# An antibody Fv against a Paenibacillus HPr protein

The target was an HPr family phosphocarrier protein from Paenibacillus, and the binder was a 238-residue antibody Fv. All structures and binding effects described here are computed predictions, not measurements.

Target sequence: MEKQFTIKNPQGIHARPAGAIMKKATEYANAQIMLEFNGRKVSAKSITGVLTLGMKAGDIITVSAEGDQAAEAIDAVGAVLETVLD

Starting design: VH: EVQLVESGAEVKKPGASVKVSCKASGYTFTDSLMHWVRQAPGQRLEWMGWILPRNGETKYSQKFQDRVTITRDTSASTAYMELSSLRSEDTAIYYCARIGVYVTEKGKYDSHDALDYWGQGTLVTVSS VL: QSALTQPASVSGSPGQSITISCTGTSSDVDLIGFFSWFQQHPGKAPKLMLYDVKPASSGVSSRFSGSKSGNTASLTISGLQAEDEADYYCSSIAYDLPYVFGGGTKLTVL

Structure prediction before any mutation:
Amino acid sequence: MEKQFTIKNPQGIHARPAGAIMKKATEYANAQIMLEFNGRKVSAKSITGVLTLGMKAGDIITVSAEGDQAAEAIDAVGAVLETVLD
Amino acid sequence: EVQLVESGAEVKKPGASVKVSCKASGYTFTDSLMHWVRQAPGQRLEWMGWILPRNGETKYSQKFQDRVTITRDTSASTAYMELSSLRSEDTAIYYCARIGVYVTEKGKYDSHDALDYWGQGTLVTVSS
Amino acid sequence: QSALTQPASVSGSPGQSITISCTGTSSDVDLIGFFSWFQQHPGKAPKLMLYDVKPASSGVSSRFSGSKSGNTASLTISGLQAEDEADYYCSSIAYDLPYVFGGGTKLTVL
Repeated sequence: MEKQFTIKNPQGIHARPAGAIMKKATEYANAQIMLEFNGRKVSAKSITGVLTLGMKAGDIITVSAEGDQAAEAIDAVGAVLETVLD
Repeated sequence: EVQLVESGAEVKKPGASVKVSCKASGYTFTDSLMHWVRQAPGQRLEWMGWILPRNGETKYSQKFQDRVTITRDTSASTAYMELSSLRSEDTAIYYCARIGVYVTEKGKYDSHDALDYWGQGTLVTVSS
Repeated sequence: QSALTQPASVSGSPGQSITISCTGTSSDVDLIGFFSWFQQHPGKAPKLMLYDVKPASSGVSSRFSGSKSGNTASLTISGLQAEDEADYYCSSIAYDLPYVFGGGTKLTVL
């Protein structure tokens, strides 16, 4: 199960937005949530994994999930990707 | 094989600065965070900060943020840690270490926030 | 003021099992629920032994095992050997990005 989302943060996903993504993902304890960009796929629950993707404003990110509440997890994490945080 | 090779030992006077290098090989330097961790004699490991080599983003420990600068040269696959205004309590071994990234079944990466390869350590001695 | 608390020392006899605890505080530091364990012999860089509750590599002896419950991670060493005498550190990462080490535990094999 997967959906695509567009990065809205003008500065891209640096440390603070990355932390917000990870914090939201950990609310779904029984789901494996993955972010994919440019051939790299990392756990949304790993802040250093999220940072190493190098996501910038306008980039299209694939969010996928398996396990409990996978559809809800995808939408929740995707919403954070499209949120502007400073 | 992954290797992190640090620069040689240094002796400095109080008030000076030191810059330690860490040359990476055996993986794509821009794909992994590089951390700096120090250990004074007989003391615990202390995290100093990290750099994302792809874009130069850093995060510093609050303890060191006023004195540490972490940089990199992507063409040389090398990270640097500079500590200024040295004091005798900065005498320590300084390590670089990378975050591990693993490929799982079906080609998925299973990144973990663990420091899987470490440099050999650089002894910095601060004395008059 | 480590966010991760370890006992300062533990000891055991050859052939016994020992367990080292690592407890995160919940009040002021939000930790990712994945813990790592490092072994450090004198004069050497730390070696990653466990990621979460699994051996970091096939080169890590099966005598080393991990568990976690709530904010506490545990490292268990069975069949204790003299070469297991070392310092052991747990680590994790906080949600606002500092990497965190416990204070370390000195293991003595008597």

Binder residues carry the prefix H: (heavy chain) or L: (light chain) and are numbered sequentially along each chain. Unprefixed residues belong to the target.

The starting design lay across two target helices. H:L33 and H:L52 met L51, H:W50 rested against A15, and H:D113 hydrogen-bonded to S46 and T48. In the light chain, L:I32 and L:Y95 covered M22, while L:L97 touched A15 and I47. Salt bridges joined H:D31 to R40 and H:K108 to E66. Each mutant was compared with the baseline, the best design up to that point.

## 1. H:L52N and H:K106Y

This pair gave a predicted gain and became the baseline. In CDR-H2, the leucine's nonpolar contact with L51 gave way to an asparagine hydrogen bond with that residue's backbone. Position H:106 had no stable contact in either form, although nearby H:Y109 now reached N30, A31 and Q32. The new bond plausibly helped, but neither mutation was tested alone.

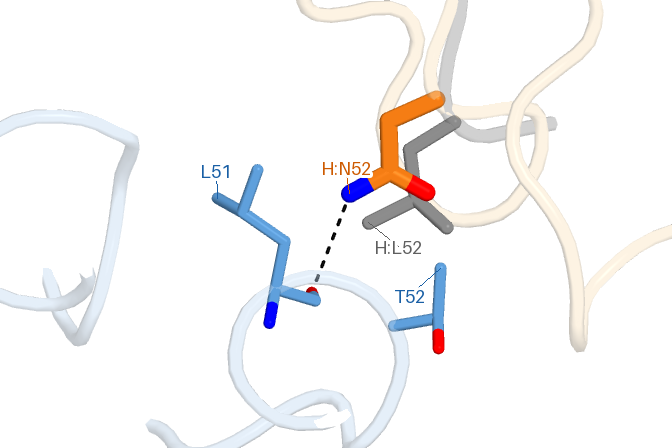
H:L52N beside L51 and T52, with the old side chain gray, the new one orange and target residues blue. These views use one predicted model apiece and draw its polar contacts as dashes; some don't hold up in repeat predictions, and the text doesn't count them.

## 2. H:L33T and H:E57R

A large predicted loss followed. H:T33 hydrogen-bonded to T48, which the leucine had only grazed. H:R57 kept the contact with H14 but traded the glutamate's bond to the A15 backbone for one to the Q11 backbone, and H:S111 left K45. A positive charge may be unwelcome near H14 and R16, though the threonine could also have been responsible.

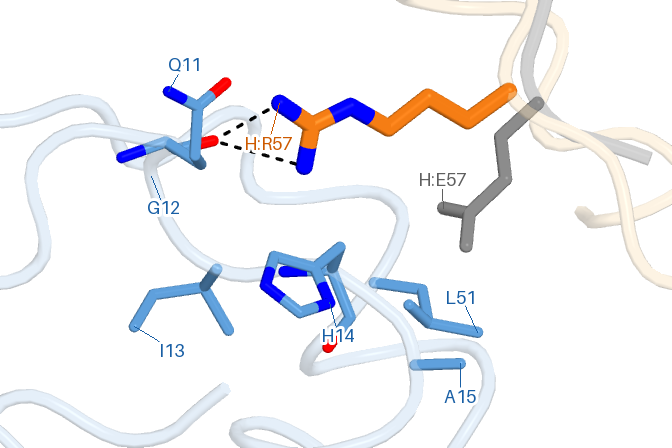
H:E57R with Q11, G12, I13, H14, A15 and L51.

## 3. H:W50V and H:V101H

The mutant showed a large predicted loss. H:W50 had lain against L51 and H:V101 against S46. Neither replacement held a contact, and the Fv bound in a different pose. Valine probably could not fill the space left by the broad indole ring.

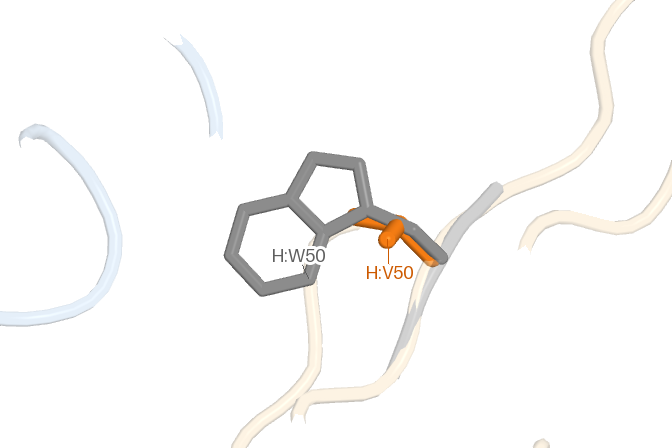
H:W50V, with the old binder overlaid on the new pose.

## 4. H:L33P and L:I32M

These mutations brought a large predicted loss. H:P33 touched T52, and L:M32 kept M22 while adding I47. However, the pose shifted, H:E57 lost its bond to A15, and H:Y109 left N30 and A31. Proline may have distorted CDR-H1, since it restricts the backbone and cannot donate an amide hydrogen bond.

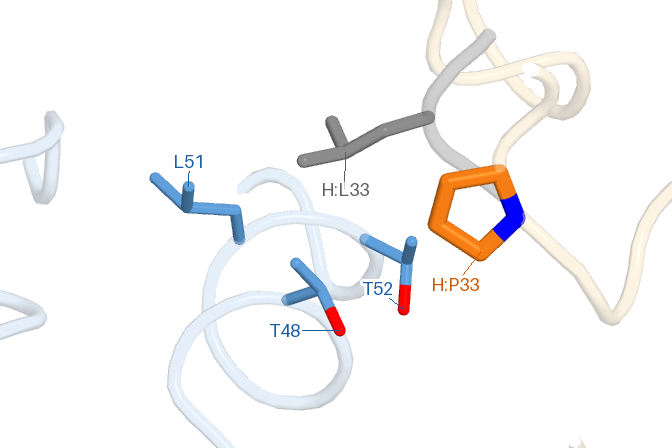
H:L33P with T48, L51 and T52.

## 5. H:K108I

This single CDR-H3 mutation produced a predicted gain and was carried forward. The baseline's lysine only brushed Q32, whereas isoleucine settled against M34, K41, V42 and S43 on the target's strands. H:Y109 moved from the N30–Q32 stretch to R40 and formed backbone-to-backbone hydrogen bonds with K41 and S43. A hydrophobic, β-branched residue favors an extended chain, which probably helped the loop pair with the strand.

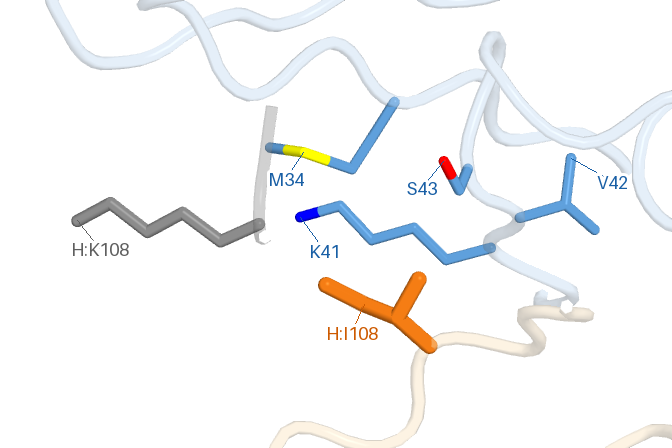
H:K108I with M34, K41, V42 and S43, the old binder overlaid on the new pose.

## 6. L:I32S and L:L97A

The result was a predicted loss. L:S32 gave up M22 and only skimmed T26. L:L97 had spanned A15, I47 and L51, but alanine reached I47 alone. CDR-H3 also lost part of its hold on V42 and S43. Both smaller side chains probably left nonpolar helix surface uncovered.

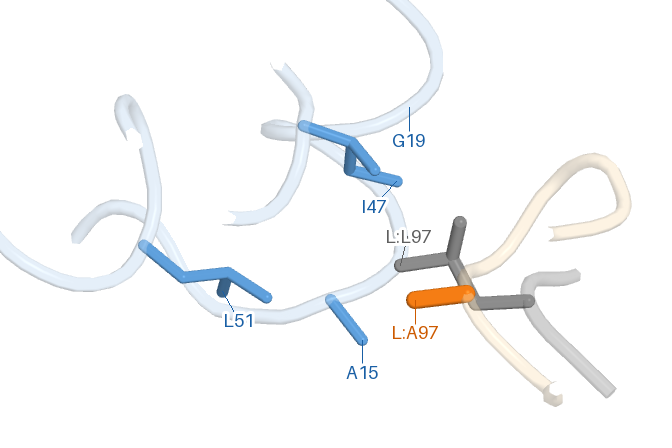
L:L97A with A15, G19, I47 and L51.

## 7. H:N55Q, H:D113A and L:F34N

Together these caused a large predicted loss. H:D113 had hydrogen-bonded to the I47 and T48 backbone at the start of their helix, an interaction unavailable to alanine's methyl group. L:N34 lost the phenylalanine's contact with M22, and the strand pairing at S43 disappeared. H:Q55 added only glancing contacts with L51, G54 and K56, apparently too little to compensate.

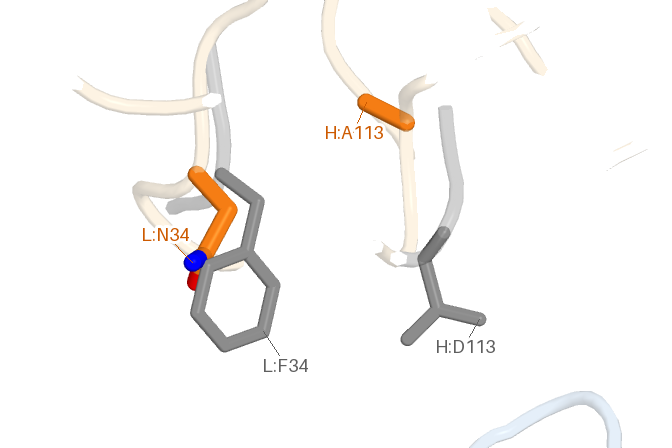
H:D113A and L:F34N, with the old binder overlaid on the new pose.

## 8. H:N55P, H:I108M and L:Y95R

This combination led to a large predicted loss. It could not be placed reliably on the target, so its contacts are unknown. Of the replaced residues, H:I108 had been well seated on the strands, L:Y95 had grazed R16 and H:N55 had no lasting partner. A flexible methionine, an arginine near R16 or a proline in CDR-H2 could each have contributed.

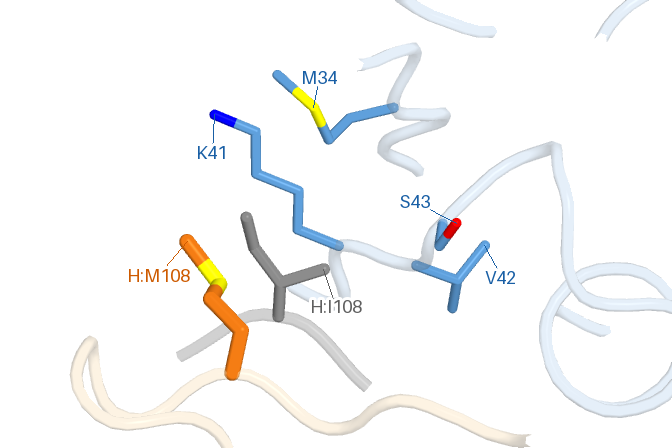
H:I108M with M34, K41, V42 and S43, the mutant overlaid on the baseline pose.

## 9. H:N52I and H:Y109D

A predicted loss accompanied this pair. H:I52 exchanged the hydrogen bond to the L51 backbone for nonpolar contact. H:D109 kept neither the tyrosine's contacts with R40 and V42 nor its backbone bonds to K41 and S43. H:I108 picked up a backbone bond to K41 but lost packing against M34, K41 and S43, suggesting that the tyrosine had helped seat the loop.

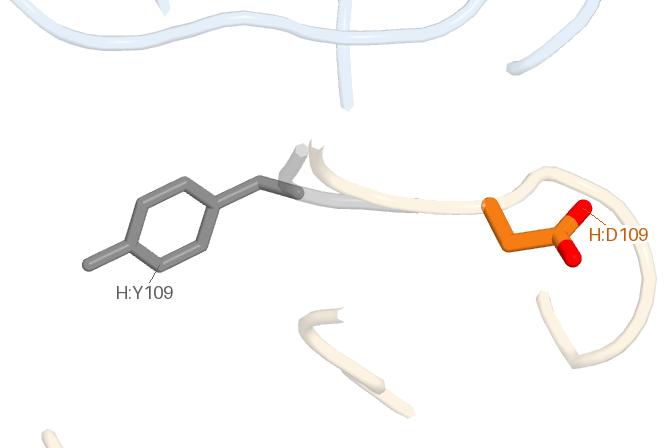
H:Y109D, with the old binder overlaid on the new pose.

## 10. H:E57L, H:Y102D and H:D113N

The three mutations yielded a predicted gain and formed the new baseline. H:L57 stayed against H14 without the glutamate's hydrogen bonds, and H:102 remained out of contact. H:N113 bonded to the backbone of K45 and I47, where aspartate had bonded to I47 and T48. Unlike a carboxylate, an amide can both donate and accept hydrogen bonds, which may suit this turn into the helix. H:L33 gained I47 and H:V101 gained T48, while the H:D31–R40 salt bridge was lost.

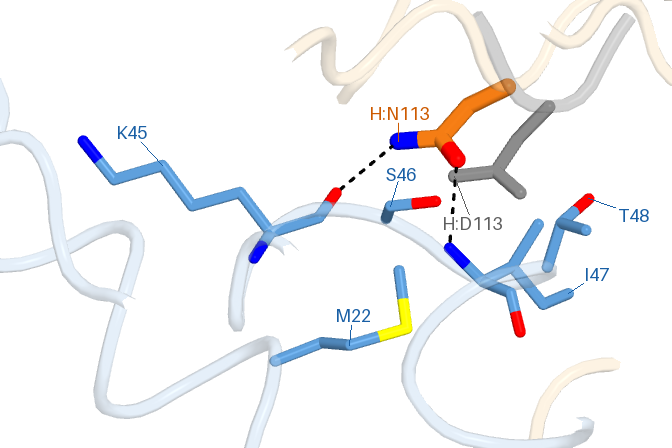
H:D113N with M22, K45, S46, I47 and T48.

## 11. H:N113D, L:I32T and L:A94T

Here the outcome was a large predicted loss. Aspartate bonded to S46 and T48 in place of K45 and I47, and the pose shifted. L:T32 retained M22 but not K23, while L:T94 scarcely reached I47. The R40 salt bridge returned, but H:L33 left I47 and H:W50 left A15.

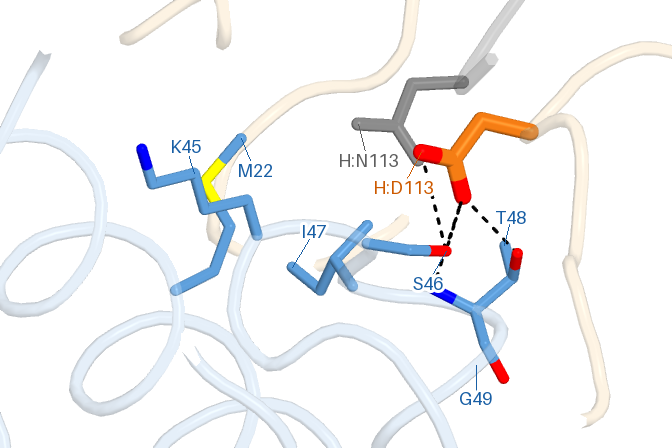
H:N113D with M22 and K45 through G49.

## 12. H:N113D

On its own, this reversion also gave a large predicted loss. Aspartate bonded only to T48, and in the shifted pose H:L33 lost I47 and L51 and H:W50 lost A15. The restored R40 salt bridge did not make up the difference. Earlier baselines had tolerated aspartate, but in this background asparagine mattered, probably by positioning the Fv so that its nonpolar contacts could form.

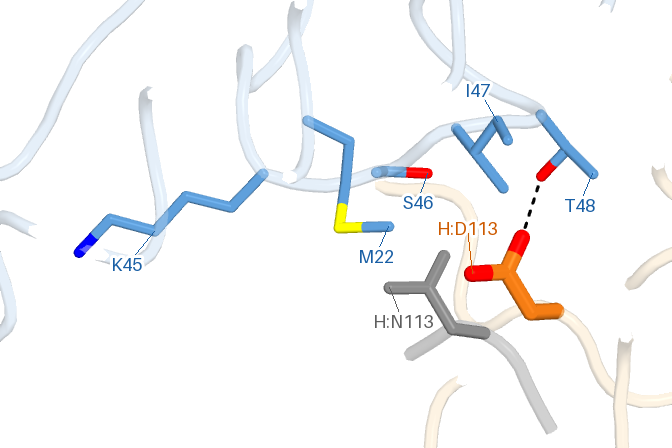
H:N113D with M22, K45, S46, I47 and T48.

## 13. H:W50E, H:D110Q and H:N113S

The mutant suffered a large predicted loss. No dependable pose emerged. H:W50 had covered A15 and L51, a poor setting for a charge, and serine may have been too short to reproduce the bonds of H:N113. H:D110 had made only faint contact with S43 and S46.

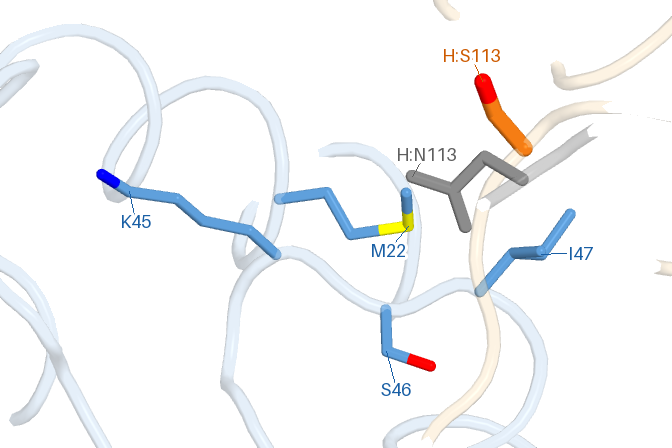
H:N113S with M22, K45, S46 and I47, the mutant overlaid on the baseline pose.

## 14. H:E105S and H:H112N

These CDR-H3 mutations resulted in a predicted loss. Neither position held a stable target contact before or after, so the contacts offer no explanation.

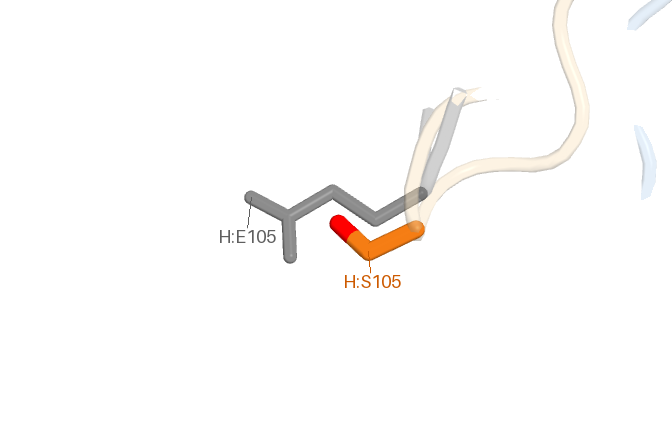
H:E105S, with no target residue near enough to be drawn.

## 15. H:S111T, L:F34I and L:D96F

A large predicted loss came with this set, and its placement on the target was uncertain. H:S111 had touched K45, L:F34 had bridged M22, T26 and K45, and L:D96 had hydrogen-bonded to the R16 backbone. Phenylalanine's side chain cannot make that bond, and the two β-branched replacements may have fitted poorly around K45.

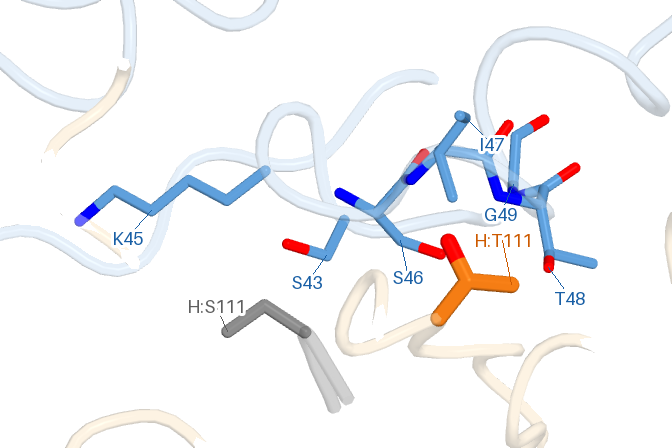
H:S111T with S43 and K45 through G49, the mutant overlaid on the baseline pose.

## 16. L:V29D

Predicted binding was essentially unchanged, and the baseline was kept. Neither valine nor aspartate engaged the target from this CDR-L1 position.

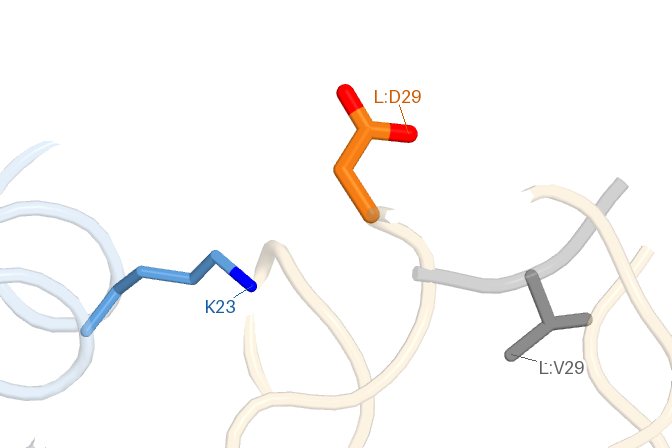
L:V29D near K23, with the old binder overlaid on the new pose.

## The resulting design and what the target favors

The best design was mutant 10, carrying H:L52N, H:E57L, H:Y102D, H:K106Y, H:K108I and H:D113N. It showed a large predicted gain over the start, with a confidently modelled interface.

Final design: VH: EVQLVESGAEVKKPGASVKVSCKASGYTFTDSLMHWVRQAPGQRLEWMGWINPRNGLTKYSQKFQDRVTITRDTSASTAYMELSSLRSEDTAIYYCARIGVDVTEYGIYDSHNALDYWGQGTLVTVSS VL: QSALTQPASVSGSPGQSITISCTGTSSDVDLIGFFSWFQQHPGKAPKLMLYDVKPASSGVSSRFSGSKSGNTASLTISGLQAEDEADYYCSSIAYDLPYVFGGGTKLTVL

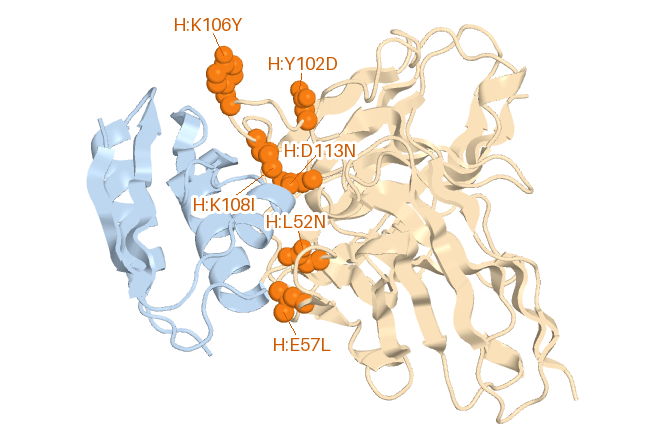
The final complex, with the target pale blue, the binder pale orange and the mutated side chains as orange spheres.

The predictions favored two features most clearly, each supported by a single mutation. One was hydrophobic, β-branched isoleucine at H:108, where CDR-H3 paired with the K41–S43 strand. The other was asparagine at H:113, bonding to the K45 and I47 backbone.

Evidence for the rest came from combined mutations and was less certain. It favored large nonpolar side chains at H:33, H:50 and L:97 over A15, I47 and L51, and at L:32 and L:34 over M22. Tyrosine at H:109 appeared to support the strand contact, while H:N52 and L:D96 supplied hydrogen bonds to the L51 and R16 backbone.

The predictions argued against shrinking these nonpolar side chains, placing charge at H:50 or H:109, introducing proline into CDR-H1 or CDR-H2, or returning H:113 to aspartate in this design. A salt bridge to R40 appeared dispensable beside close packing and hydrogen bonds to the target's backbone.